A leucine on a loop of the target, a DUF6984 domain-containing protein from the Rhizobium/Agrobacterium group, offered a greasy patch around which a 69-residue minibinder gathered its own nonpolar side chains.

Target sequence: MTVIWRELTAAERQIIQRLVRHASHGNIPATWDSEHYRAAEIDAFGSIRLRPRDKADLAAGAAARPVASAYFDDKEKPDPYGPLVDIILFEAAGVLCELQICRSDGGAILREIEADGIFLITCYEQHG

Starting binder: SLRERIRELIEELASLPGFREYTPFSSKEELLEMVETFDEEELVNLLKVVVNEIKVLRRMIEEERRRRQ

The predicted pose of the binder on its target:
């Protein structure tokens, strides 16, 4: 499969920025600056692979780990019992590598994810 | 009240197998602190999340049970 690397959309950049700000407690490392990354689409839900624009692929051999997650409610009408969209940002060896997006029931996402609408941003602990 | 309801759901969520493995929350206490400090809008969002996670874990438990059969 041919991988097409593109610029991040504004929404993708804003989502990543919110996640890294939270995970770094406001002190975003230079290696987590979203402006350094390009995206490759990896599924129909909007998940993207991330790669630094000025480096070779750094993912070889490094295990990915989650750094932060958030939720998005893609439903038009409120339903506290319905599924949510899970958004998880991953890093490997200090470099961002994936923004994973999926609805918790495996269903199609009903509307575009908005950075201002993501909620309950949670940091993953650094401990292994 | 909304806070009491969410506390009850957090107790349920934290009692389920897989809570630590398959949710982003490190402990029941983390969630309970949110209940005490969140405003109404945040509490509504927390309710959605806790309900969602319970449903996900219960589905996983049922799938594991069937797979063992």

That leucine was Leu120. The binder's third helix lay against it and reached the target's Pro80 and Tyr81, while a binder loop covered Thr122 and Tyr124. Each trial below edited the best design so far, called the baseline. All structures and binding effects here are model predictions, not experimental findings.

## Trial 1: F25M and V51I

The binder's Phe25 sat in its loop against the target's Leu120 and Thr122, and Val51, on the third helix, rested on Tyr81. With F25M and V51I, the design ranked far worse. No reliable binding mode emerged. Both edits kept the nonpolar character, so shape may have mattered, though neither could be blamed alone.

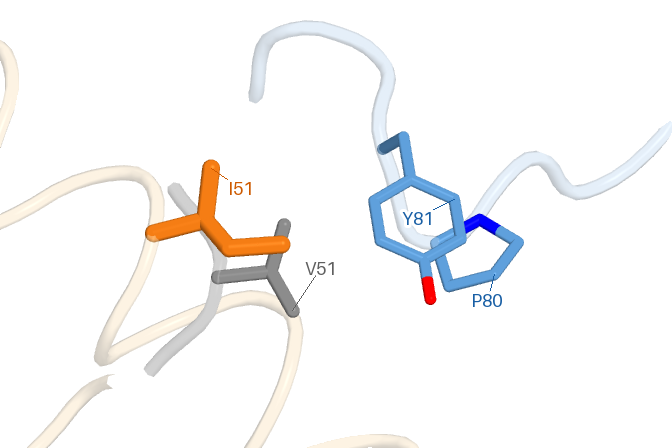
V51I near Pro80 and Tyr81, with the old side chain gray, the new one orange and target residues blue. Only one of the repeated predictions is pictured each time, with dashes for its possible hydrogen bonds; a bond that most other predictions lack is treated as absent in the text.

## Trial 2: K48E and N52F

On the third helix, Lys48 formed a salt bridge with the target's Asp73 and lay against Pro80 and Leu84. Asn52 hydrogen-bonded to Ser104 and the Leu84 backbone. K48E with N52F was predicted to impair binding severely, leaving the binder's placement uncertain. Glutamate could repel Asp73, and a phenyl ring cannot make asparagine's hydrogen bonds.

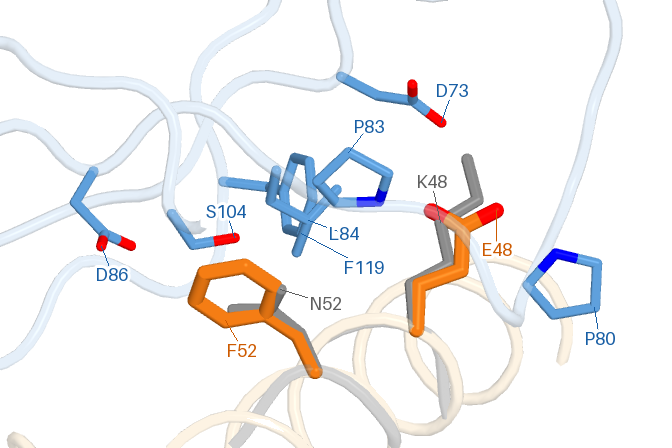
K48E and N52F, overlaid on the baseline pose, near Asp73, Leu84 and Ser104.

## Trial 3: K48W

K48W alone put tryptophan in place of the lysine that spanned Asp73, Pro80 and Leu84. Predicted affinity was much lower, and no convincing complex formed. The broad, rigid ring probably fit poorly where a slender chain had been.

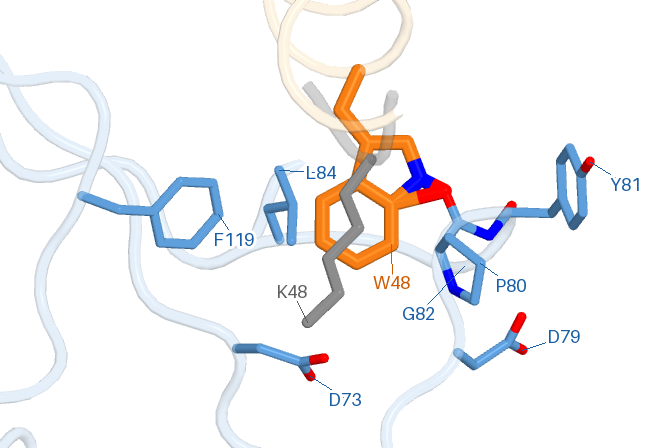
K48W among Asp73, Pro80, Leu84 and Phe119.

## Trial 4: M34F

Met34, on the binder's second helix, only grazed Leu120 before M34F. The variant ranked about the same and was not kept. Phe34 did settle against Leu120, and the binder's Arg5 gained a hydrogen bond to Tyr81, but these additions brought no clear benefit.

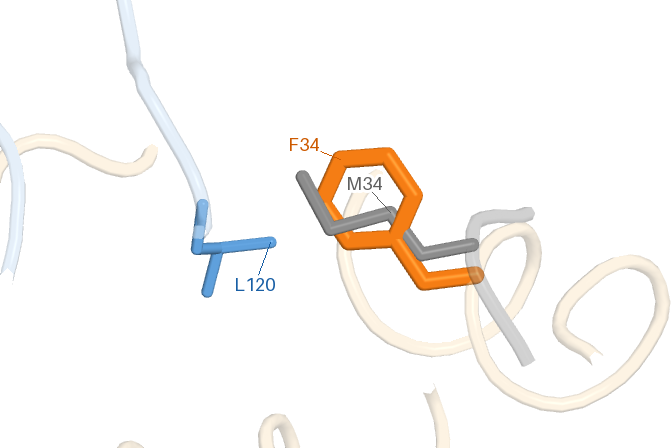
M34F beside Leu120.

## Trial 5: K48I

K48I offered a branched, nonpolar replacement for the lysine touching Asp73, Pro80 and Leu84. This was expected to hurt badly, and the binder had no dependable position. Isoleucine branches close to the backbone and may have lacked the reach and flexibility to follow lysine's path.

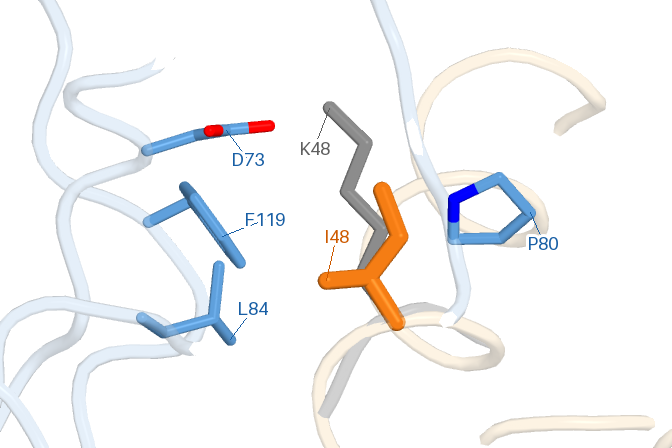
K48I, overlaid on the baseline pose, near Asp73, Pro80 and Leu84.

## Trial 6: M34Q, N45S and L46V

Met34 brushed Leu120, while on the third helix Asn45 lay against Phe119 and Leu46 against Leu120. Together, M34Q, N45S and L46V ranked far worse, with no trustworthy pose. One more polar and two shorter side chains plausibly thinned the cover over this hydrophobic patch.

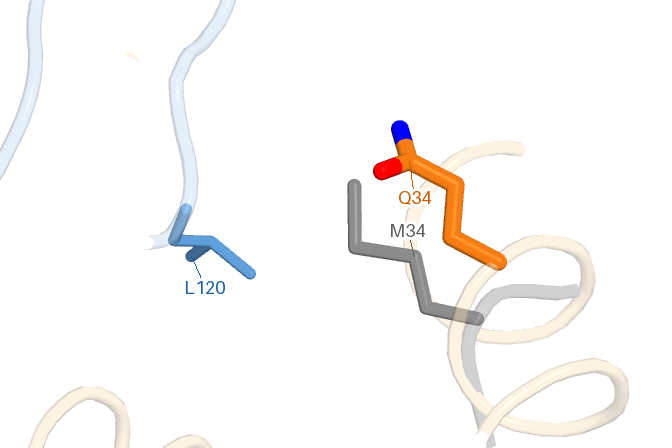
M34Q, overlaid on the baseline pose, beside Leu120.

## Trial 7: E30M and K48M

E30M changed a second-helix glutamate that skimmed Thr122, and K48M changed the lysine paired with Asp73. The combination was predicted to improve binding and became the baseline. Met30 still only skimmed Thr122. Met48 gave up the salt bridge but stayed against Pro80 and Leu84, suggesting that a long, flexible chain mattered more there than charge. This trial alone could not say which edit helped.

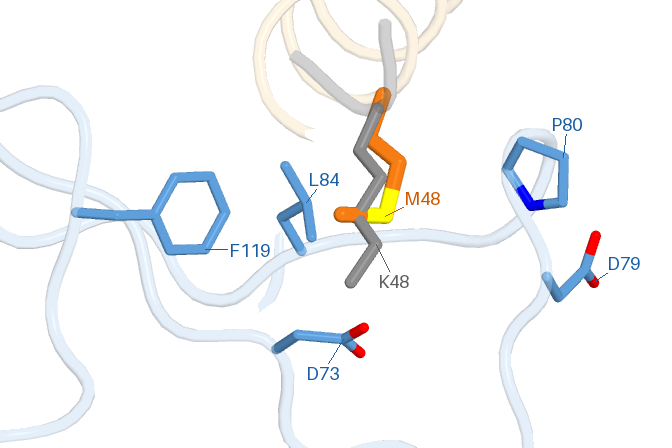
K48M near Asp73, Pro80 and Leu84.

## Trial 8: F25L and F38V

Phe25 covered Leu120 and Thr122, and Phe38, also in a binder loop, lightly touched Leu120. After F25L and F38V, predicted affinity was far lower. The complex could not be modelled with confidence. Removing both rings may have left gaps at the interface or within the binder itself.

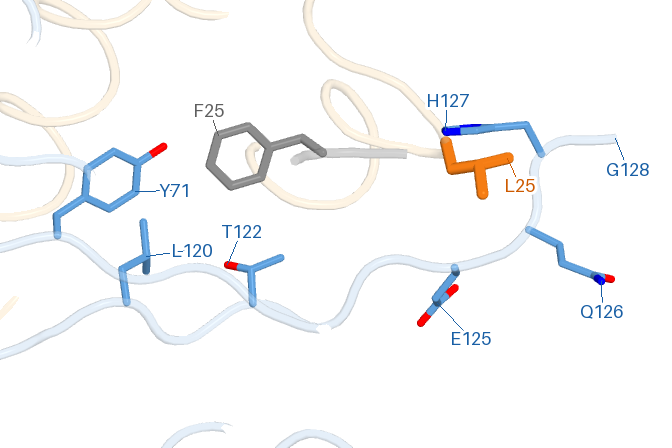
F25L, overlaid on the baseline pose, near Tyr71, Leu120 and Thr122.

## Trial 9: V51G

V51G removed the side chain that leaned on the target's Tyr81. The design ranked far worse. Gly51 made no lasting contact, and Met48 lost its hold on Leu84. Valine probably supplied useful nonpolar surface, and glycine's flexibility may also have loosened the helix.

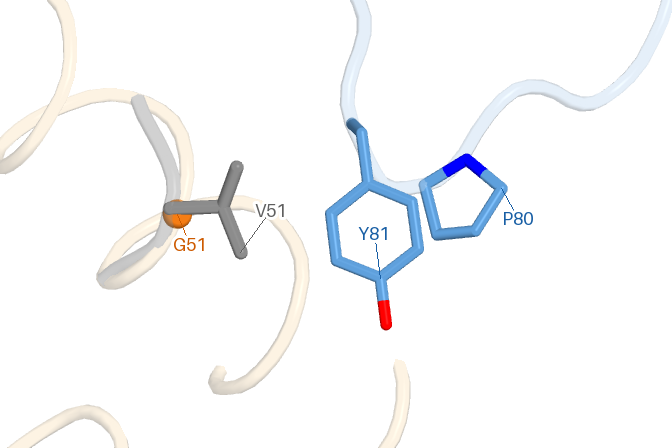
V51G beside Pro80 and Tyr81.

## Trial 10: V49Y and V51F

The binder's Val49 nestled among Tyr71, Phe119 and Leu120, and Val51 met Tyr81. Enlarging both, through V49Y and V51F, was expected to hurt greatly. No credible arrangement of the pair was found. Crowding was a likely cause, since Val49 was already closely surrounded, but the edits were not tested separately.

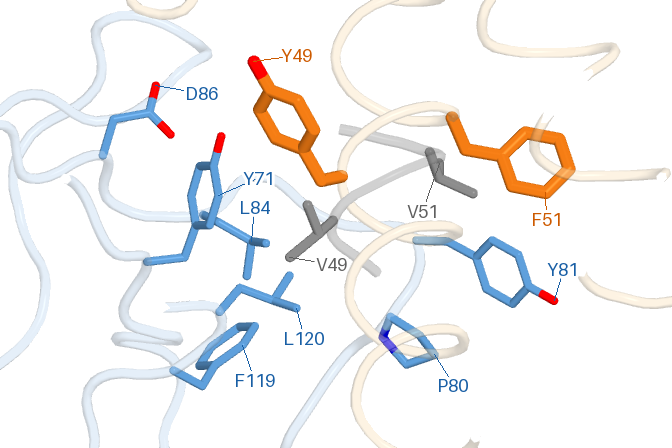
V49Y and V51F near Tyr71, Tyr81, Phe119 and Leu120.

## Trial 11: P24H and N52S

Pro24, in the binder's loop, lay on Thr122 and Tyr124, while Asn52 bonded to Ser104 and the Leu84 backbone. P24H plus N52S ranked much worse and left the pose in doubt. Histidine lacks proline's backbone rigidity, and serine may have been too short to reach asparagine's partners.

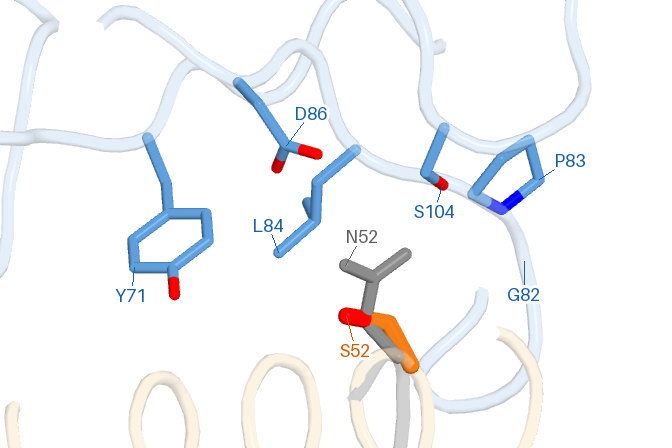
N52S, overlaid on the baseline pose, near Leu84, Asp86 and Ser104.

## Trial 12: T23G

T23G altered a binder loop residue that made only glancing contact with Tyr124. It was predicted to impair binding sharply, with no well-defined complex. So faint a contact hardly explained this; glycine may instead have slackened the loop carrying Pro24 and Phe25.

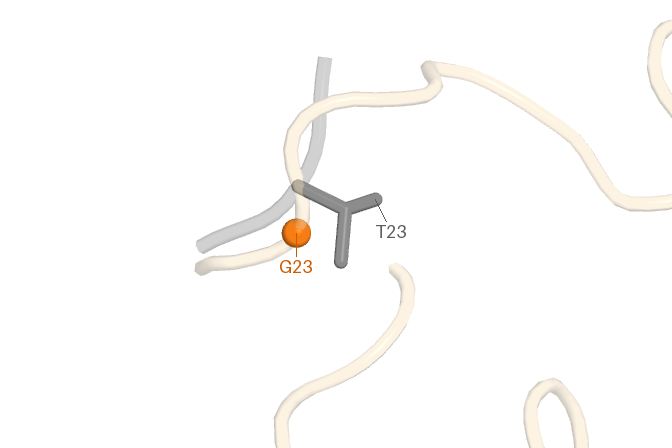
T23G, overlaid on the baseline pose, with no target residue close enough to draw.

## Trial 13: M48K

M48K returned lysine to the spot where methionine lay against Pro80 and Leu84. Predicted affinity was higher, making this the new baseline. Lys48 kept both contacts and restored the Asp73 salt bridge, the likely source of the gain. Only E30M now separated the design from the start, so that edit had evidently helped, although its slight contact with Thr122 did not show why.

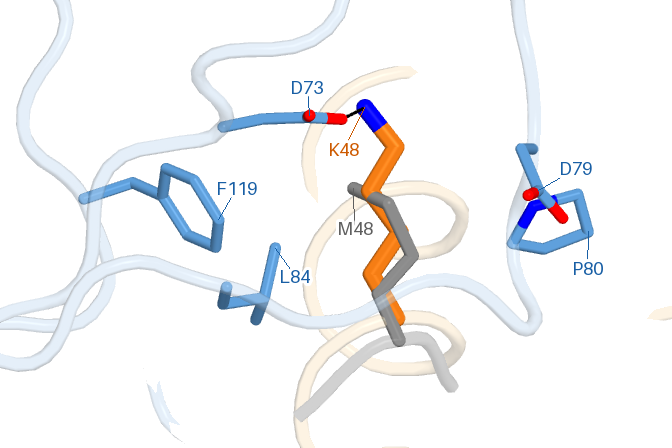
M48K near Asp73, Pro80 and Leu84.

## Trial 14: E36D

E36D shortened a second-helix glutamate that had no regular contact with the target. The ranking was essentially unchanged, and the baseline stood. Asp36 also stayed clear of the target, so keeping the charge on a shorter chain probably altered little.

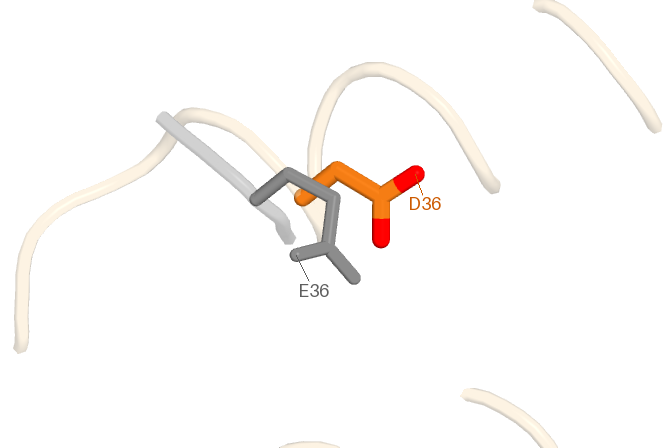
E36D, with no target residue close enough to draw.

## Trial 15: P24L and N45H

Pro24 rested on Thr122 and Tyr124, and Asn45 on Phe119. Predicted affinity dropped steeply with P24L and N45H, and the binder found no reliable placement. Leucine may have reshaped the loop, or histidine crowded Phe119. As in the earlier trials at these positions, their effects could not be separated.

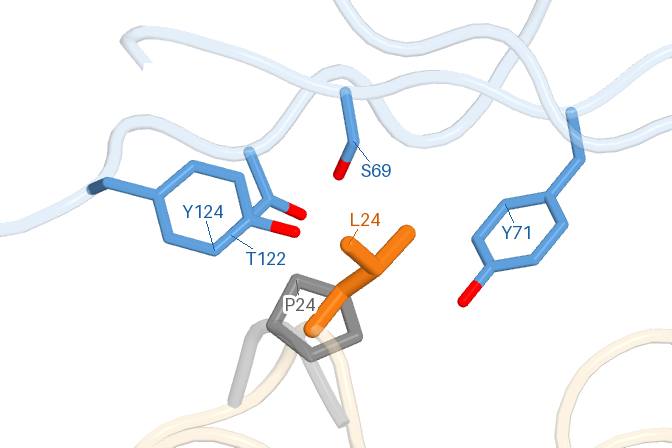
P24L, overlaid on the baseline pose, near Thr122 and Tyr124.

## Trial 16: F25Y and M30N

In this baseline, Phe25 pressed on Leu120 and Met30 brushed Thr122. F25Y with M30N ranked far worse, yielding no dependable complex. Both edits added polar groups, perhaps a poor match for this largely nonpolar region, and M30N also removed the methionine that had helped.

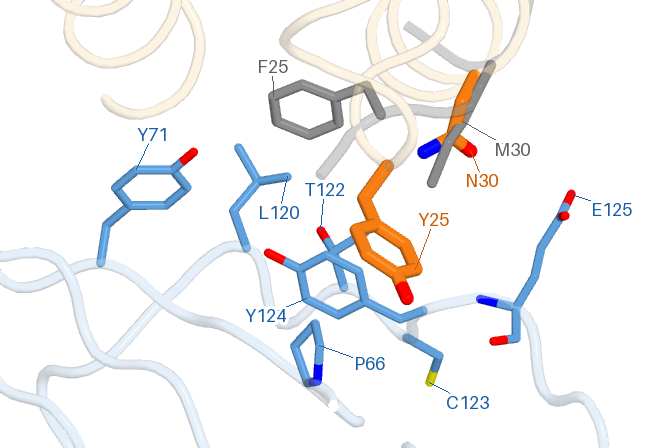
F25Y and M30N, overlaid on the baseline pose, near Leu120, Thr122 and Tyr124.

## Trial 17: K48M, K55N and R59Q

K48M, K55N and R59Q each removed a positive charge from the third helix. Lys48 had paired with Asp73, while Lys55 and Arg59 had hydrogen-bonded to the backbones of Tyr81 and Ser104, respectively. The set was expected to help and became the baseline. Met48 lay against Pro80, Leu84 and now Phe119, whereas Asn55 and Gln59 merely grazed the old partners. Methionine alone had ranked below lysine in trial 13, so the gain presumably depended on one or both accompanying edits, for reasons the contacts left unclear.

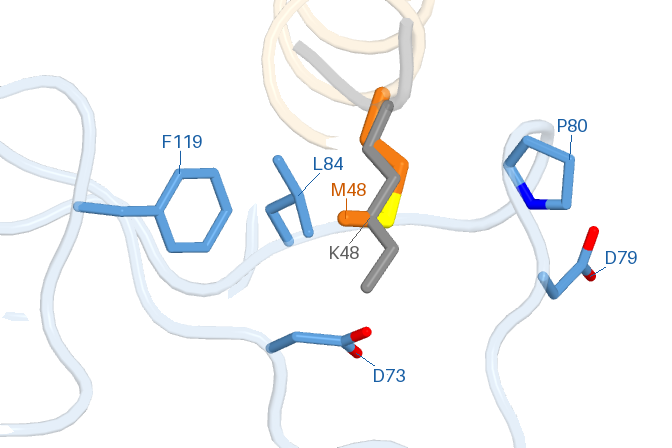
K48M near Asp73, Pro80, Leu84 and Phe119.

## Trial 18: E63A

Glu63, far along the third helix, had no persistent target contact before E63A. No real change in binding was predicted, and the edit was not kept. Ala63 likewise stayed out of contact, consistent with a position outside the interface.

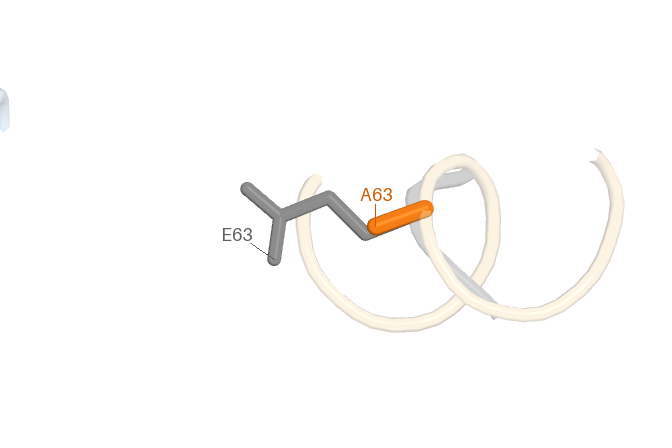
E63A, with no target residue close enough to draw.

## What the target wants

The best design came from trial 17 and carried E30M, K48M, K55N and R59Q. It ranked far better than the start, with a confidently predicted interface.

Final binder: SLRERIRELIEELASLPGFREYTPFSSKEMLLEMVETFDEEELVNLLMVVVNEINVLRQMIEEERRRRQ

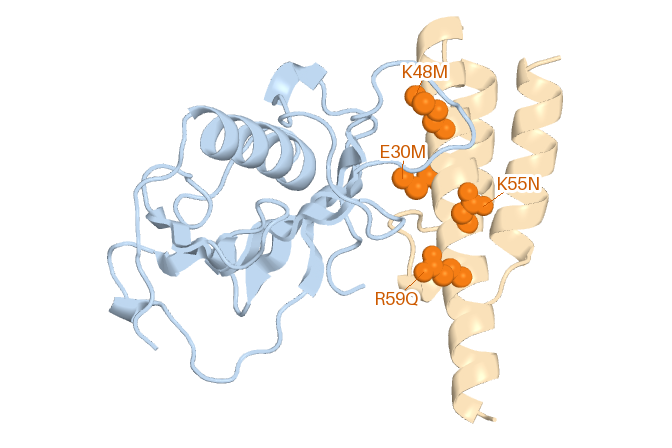
The final complex, with the target pale blue, the binder pale orange and side chains that differ from the start as orange spheres.

The predictions favored close nonpolar cover for the target's Phe119 and Leu120, supplied by the binder's Phe25, Phe38, Leu46 and Val49, with Asn45 alongside. Pro24 covered Thr122 and Tyr124, Leu47 met Pro80, and Val51 met Tyr81. Asn52 provided hydrogen bonds to the Leu84 backbone, Asp86 and Ser104. Glu53 bonded to Tyr71, though its placement near the like-charged Asp86 went untested.

At binder position 48, the predictions favored a long, flexible chain: lysine, or methionine when accompanied by Asn55 and Gln59. At position 30, they preferred methionine to glutamate. They argued against tryptophan or isoleucine at 48 and glycine at 23 or 51. Variants altering Pro24, Phe25, Phe38, Asn45, Leu46, Val49 or Asn52 also ranked far worse, but always carried several edits, so the case for keeping each of those residues was less direct.